Editing an antibody against a Panagrolaimus C6 domain-containing protein

The target is a C6 domain-containing protein from an unclassified Panagrolaimus, or possibly one domain of it: MAGPISMTGGCNTVTITCTAQTAGFDIYMDFDNGANNPDTNQMNPVAALLTCNAAGAWEYMSGIAMASYQITTISCFEYDPG

The starting binder is an antibody Fv with a heavy and a light chain: VH: DVQLQESGPSLVKPSQTLSLTCSVTGDSLTRNIWSWIRKFPGNRLEYMGYVSFRGYTVYNPSLKSRISITRDTSKNQYYLDLNSVTTEDTATYYCANGHGRYWGQGTLVTVSA VL: DIVLTQSPATLSVTPGNSVSLSCRASQSVDNGLHWYQQKSHESPRLLIKFASTLLSGIPSRFSGSGSGTDFTLSINSVETEDFGMYFCQQVYTQHETFGGGTKLEIK

The site spans target strands bearing aromatic Tyr28, Phe77 and Tyr79 and acidic Asp26 and Asp30, with loops around Asn33 to Met43 and at Pro81 and Gly82. All structures and binding outcomes here come from computation, not measurement.

Binder residues are marked heavy or light, and unmarked residues belong to the target. Numbering runs sequentially along each chain. Each mutant is built from and compared with the parent, the best design so far.

What happens on changing heavy isoleucine 33 and heavy asparagine 97 both to tyrosine? The isoleucine rests against Tyr28, Gln42 and Tyr79, and the asparagine hydrogen-bonds to the Pro81 backbone. Predicted binding is far weaker. No reliable pose emerges, perhaps because one or both rings lack room.

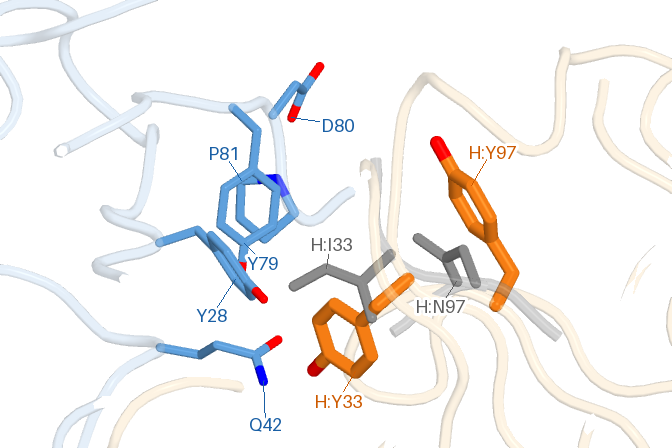
Heavy isoleucine 33 and asparagine 97 to tyrosine near Tyr28, Tyr79 and Pro81, with old side chains gray, new ones orange and target residues blue. Dashes in these pictures mark polar contacts in a single prediction; the text follows the consensus of the predictions, so the two can differ.

What about heavy asparagine 97 to leucine with light tyrosine 92 to glutamate? The asparagine bonds to Pro81, while the tyrosine touches Thr40 and bonds to it through its own backbone. The pair is predicted to be severely damaging, and the binder's placement is uncertain. Leucine's side chain cannot hydrogen-bond, but either edit could be responsible.

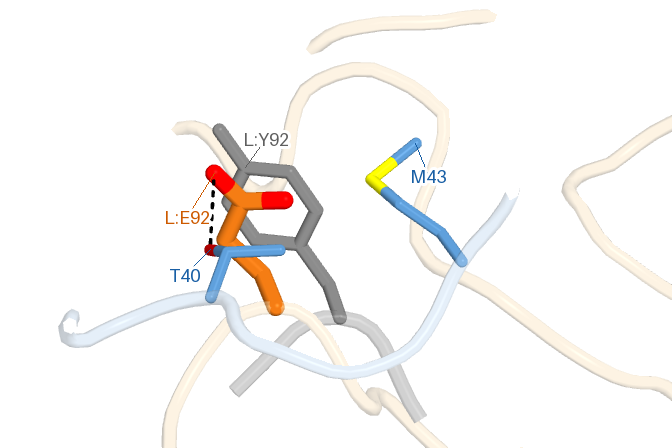
Light tyrosine 92 to glutamate, beside Thr40 and Met43.

How does heavy isoleucine 33 to phenylalanine fare with heavy arginine 54 to serine? The isoleucine meets Tyr28, Gln42 and Tyr79. The arginine forms a salt bridge with Asp30, bonds to Ser75 and lies against Asn33 and Phe77. Predicted binding is weaker. Phenylalanine keeps the same neighbors, but serine offers Asp30 only a hydrogen bond, and bonds to the Asp80 and Pro81 backbones disappear. Lost charge and added bulk may both matter.

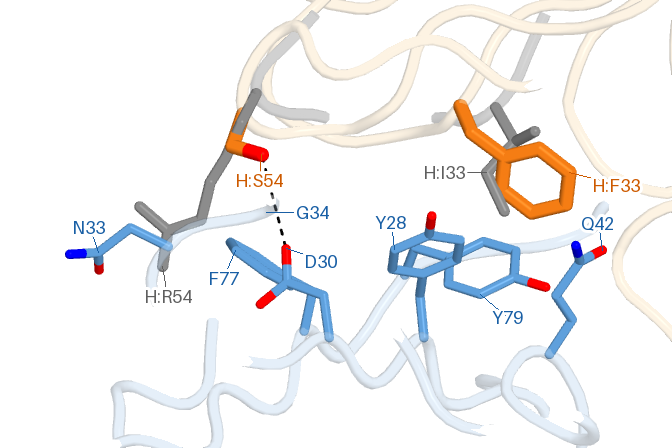
Heavy arginine 54 to serine and isoleucine 33 to phenylalanine, with Tyr28, Asp30 and Tyr79.

What follows from heavy valine 58 to tyrosine, where the valine just grazes Asn37? The edit is predicted to be tolerated without gain, so the parent stays. The ring finds no lasting partner, and heavy Tyr50 loses its hydrogen bond to Tyr28 at little apparent cost.

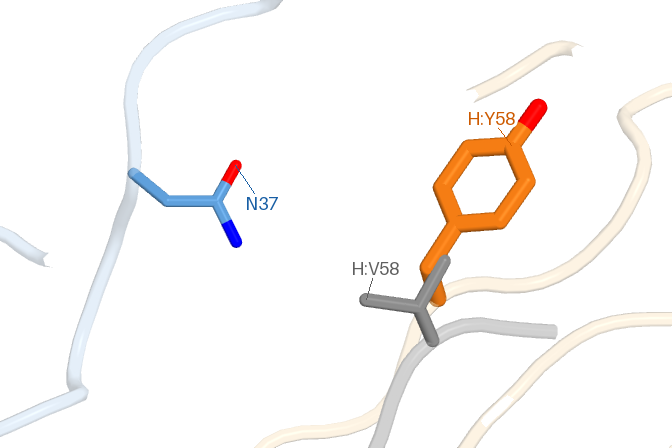
Heavy valine 58 to tyrosine, near Asn37.

And heavy tyrosine 56 to isoleucine, where the ring lies against Gly34 and Ala35? This is expected to enhance affinity, and the mutant becomes the parent. Isoleucine only brushes Gly34. Contacts alone do not explain the gain, though a large ring may fit awkwardly against this loop.

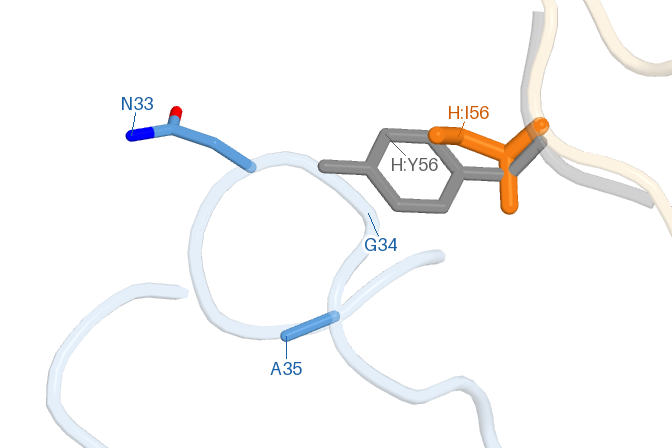
Heavy tyrosine 56 to isoleucine, beside Asn33, Gly34 and Ala35.

What does heavy serine 52 to alanine do, at a position touching Tyr28? Predicted binding is about the same, and the parent is unchanged. Alanine still meets Tyr28, so the hydroxyl seems dispensable. New contacts from heavy His99 to Asp26 and Tyr79 bring no clear benefit.

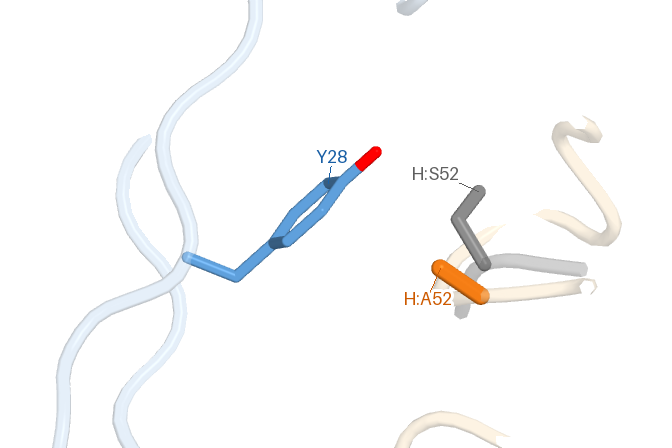
Heavy serine 52 to alanine, next to Tyr28.

How about heavy glycine 98 to alanine with light phenylalanine 50 to leucine? The glycine skims Gln42, and the phenylalanine sits against Met43. The pair is predicted to destabilize the complex. Leucine still reaches Met43, but heavy His99 loses its bond to the Gln42 backbone, possibly because the neighboring alanine shifts its loop.

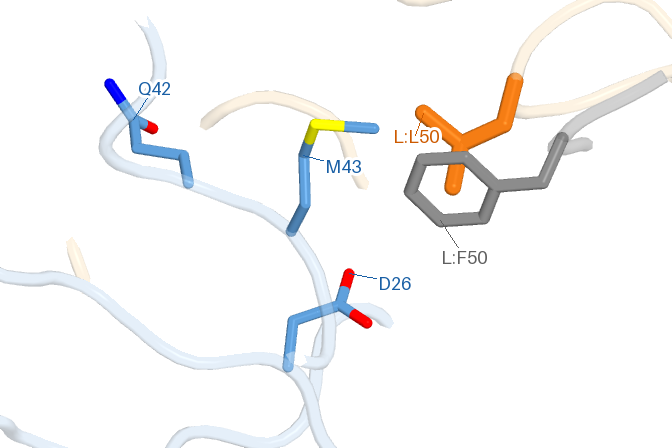
Light phenylalanine 50 to leucine, with Asp26, Gln42 and Met43.

What comes of light glycine 32 to isoleucine, where the glycine scarcely reaches Met43? Predicted binding is much weaker. Isoleucine gains contact with Thr40 and Met43, while heavy Asn97 and heavy His99 lose their bonds to the target backbone. The added bulk probably displaces the binder from those partners.

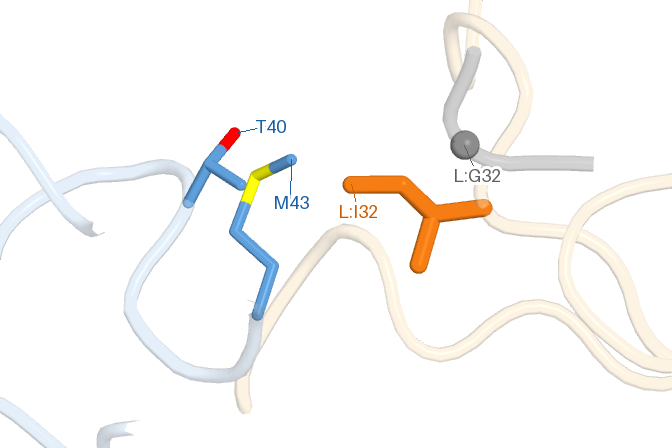
Light glycine 32 to isoleucine, beside Thr40 and Met43.

What if heavy serine 52 to alanine comes with heavy isoleucine 56 to glycine? The serine touches Tyr28, and the isoleucine brushes Gly34. The combination is predicted to be advantageous, and both edits enter the parent. Those contacts persist, while heavy Tyr50 gains a bond to Asn41 and heavy Arg54 to Asn33. Since the alanine alone is neutral, the glycine or the pairing likely helps, perhaps by letting this binder loop settle.

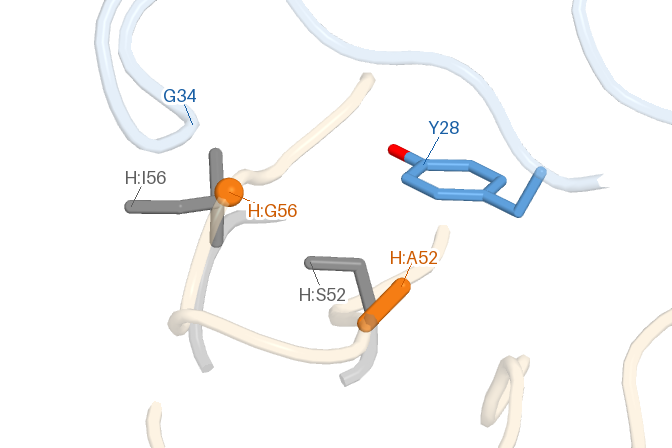
Heavy serine 52 to alanine and isoleucine 56 to glycine, with Tyr28 and Gly34.

What is the effect of light aspartate 30 to serine with light phenylalanine 50 to leucine? The aspartate has no lasting contact, and the phenylalanine here meets Asp26 and Met43. Predicted binding is stronger, and both edits are carried forward. Neither new residue holds the target steadily, and bonds to Asn41 and Gln42 are lost elsewhere, so contacts do not explain this. Removing negative charge may suit an acidic target.

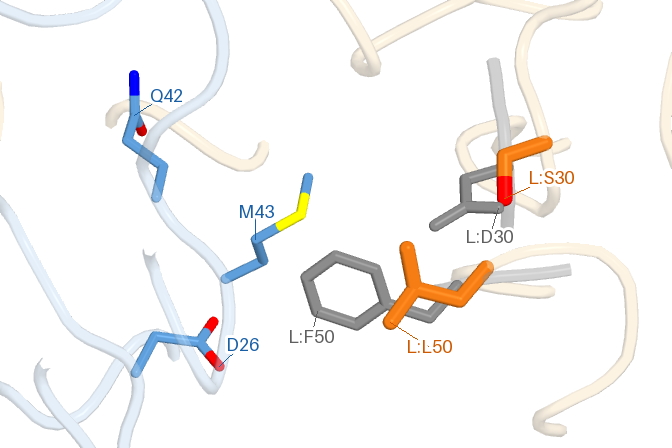
Light phenylalanine 50 to leucine and aspartate 30 to serine, with Asp26 and Met43.

How do heavy phenylalanine 53 to leucine and heavy arginine 54 to tyrosine fare together? The phenylalanine nestles among Tyr28, Phe77 and Tyr79, and the arginine engages Asp30, Asn33, Ser75 and Phe77. They are expected to reduce affinity sharply. Leucine misses Phe77, and tyrosine keeps Asn33 and Phe77 but gives up Asp30 and Ser75. Poorer aromatic packing and the missing salt bridge may share the blame.

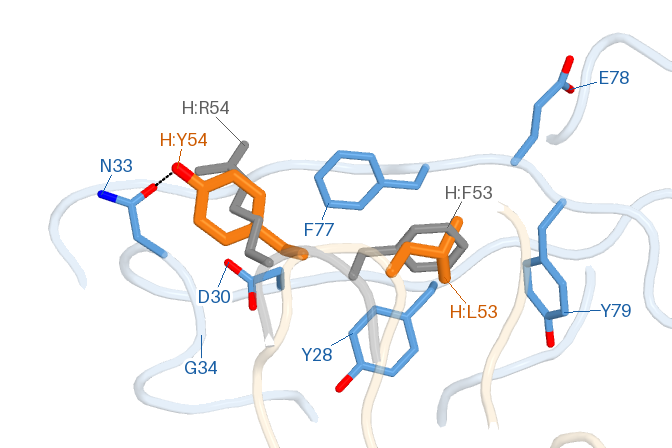
Heavy arginine 54 to tyrosine and phenylalanine 53 to leucine, with Tyr28, Asp30 and Phe77.

What about heavy tyrosine 50 to proline, where the tyrosine leans on Tyr28 and hydrogen-bonds to it? This is predicted to be highly damaging. Proline merely grazes Gln42, and heavy His99 lets go of Asp26 and Tyr79. Losing the ring, or distorting the backbone, probably unsettles the surrounding interface.

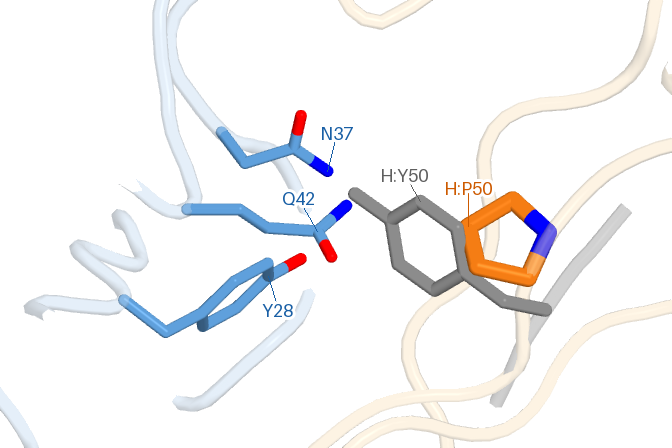
Heavy tyrosine 50 to proline, near Tyr28, Asn37 and Gln42.

What happens with heavy histidine 99 to asparagine plus light leucine 55 to phenylalanine? The histidine bonds to Asp26, Tyr79 and the Gln42 backbone and touches Pro81, while the leucine skims Gly82. Predicted binding is far weaker. Asparagine engages only Pro81, and the phenylalanine meets Gly82 as heavy Tyr102 leaves it. Loss of the histidine's network is the likelier cause, though it is not tested alone.

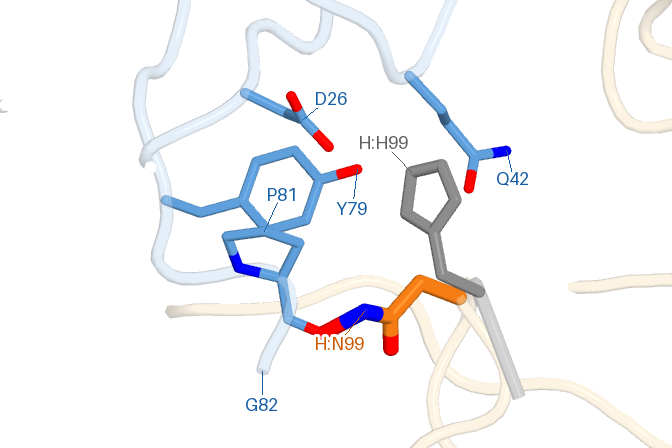
Heavy histidine 99 to asparagine, with Asp26, Gln42, Tyr79 and Pro81.

And heavy arginine 54 to serine with light leucine 55 to methionine? The arginine pairs with Asp30, and the leucine grazes Gly82. The mutant is expected to have reduced affinity. Methionine stays peripheral, while serine bonds to Asp30 without a charge and misses Ser75 and Phe77. That lost charge and reach seem the main cost.

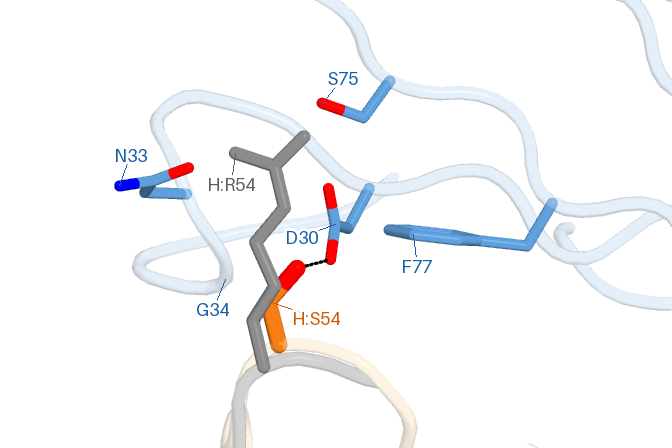
Heavy arginine 54 to serine, with Asp30, Ser75 and Phe77.

What of heavy arginine 54 to tryptophan with heavy tyrosine 102 to serine? The arginine bridges to Asp30, and the tyrosine covers Gly82. These edits are predicted to destabilize the complex greatly. Without a dependable pose, a poor fit of the bulky, neutral ring beside Asp30 is only a guess.

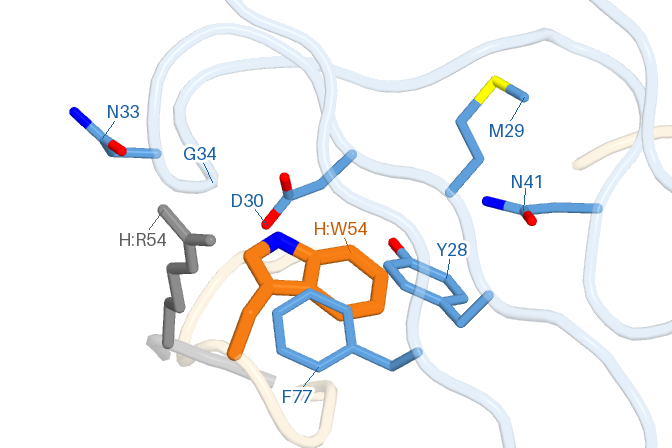
Heavy arginine 54 to tryptophan, overlaid on the parent's pose near Asp30, Asn33 and Phe77.

How does heavy arginine 54 to lysine do alongside heavy valine 58 to alanine? The arginine bonds to Asp30, Asn33 and Ser75, and the valine brushes Tyr28 and Asn37. Predicted binding is weaker. Lysine lies against Asn33 and Phe77 but makes none of those bonds. Charge alone may not replace arginine's broad, hydrogen-bonding tip, although the alanine could contribute.

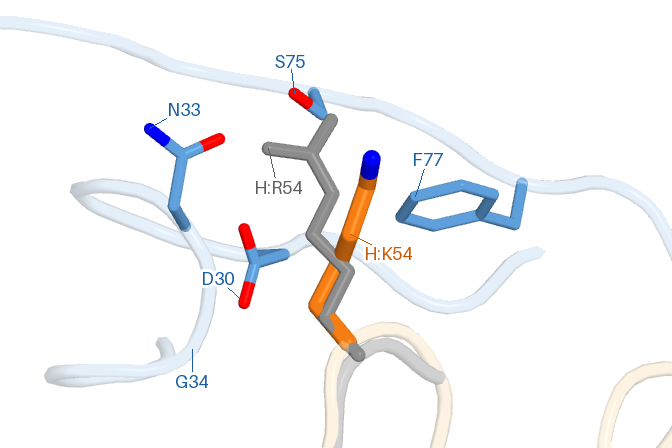
Heavy arginine 54 to lysine, with Asp30, Asn33 and Ser75.

What does heavy isoleucine 33 to leucine do amid Tyr28, Gln42 and Tyr79? It is predicted to be damaging. Leucine touches the same residues, so contacts offer no explanation. The site may prefer isoleucine's branching close to the backbone.

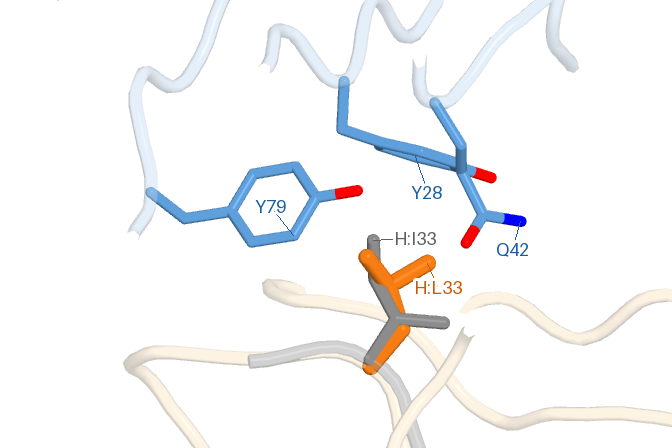
Heavy isoleucine 33 to leucine, among Tyr28, Gln42 and Tyr79.

What results from heavy glycine 56 to tyrosine with light threonine 93 to isoleucine? The glycine skims Gly34, and the threonine touches Ile64. The pair is expected to reduce affinity. The new isoleucine still meets Ile64, and tyrosine spreads along Gly34 to Asn37, adding hydrogen bonds. However, heavy Arg54 loses its bond to Asn33 and light His95 leaves Ile64. The ring may disturb more than it adds, though the edits are not separated.

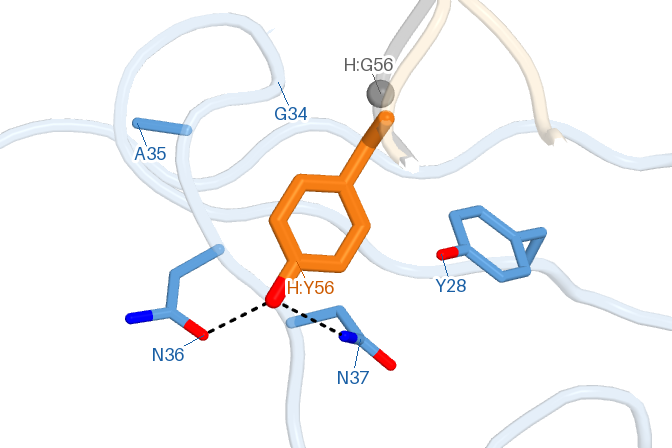
Heavy glycine 56 to tyrosine, beside Gly34, Ala35, Asn36 and Asn37.

The best design carries heavy serine 52 to alanine, heavy tyrosine 56 to glycine, light aspartate 30 to serine and light phenylalanine 50 to leucine. Its modelled interface is confident, and its predicted binding is far stronger than the starting binder's: VH: DVQLQESGPSLVKPSQTLSLTCSVTGDSLTRNIWSWIRKFPGNRLEYMGYVAFRGGTVYNPSLKSRISITRDTSKNQYYLDLNSVTTEDTATYYCANGHGRYWGQGTLVTVSA VL: DIVLTQSPATLSVTPGNSVSLSCRASQSVSNGLHWYQQKSHESPRLLIKLASTLLSGIPSRFSGSGSGTDFTLSINSVETEDFGMYFCQQVYTQHETFGGGTKLEIK

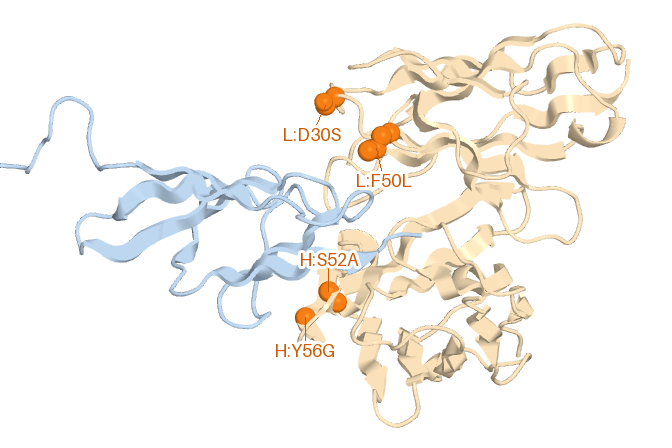
The whole final complex, with the target pale blue, the binder pale orange and changed side chains as orange spheres.

The predictions favor a binder that covers the target's aromatic strands with heavy Ile33 and the rings of heavy Tyr50 and heavy Phe53. They favor arginine at heavy 54 for Asp30, Asn33 and Ser75, histidine at heavy 99 for Asp26, Gln42 and Tyr79, and asparagine at heavy 97 for the Pro81 backbone. Light 92 to 95 complete the interface along Asn37, Asp39, Thr40 and Ile64.

Although much of the evidence comes from paired edits, the predictions also lean toward small residues at heavy 52 and 56, glycine at light 32 and perhaps a neutral light 30. They argue against replacing heavy Arg54, even with lysine, against reshaping heavy Ile33, and against added bulk that gains contact at the expense of existing hydrogen bonds.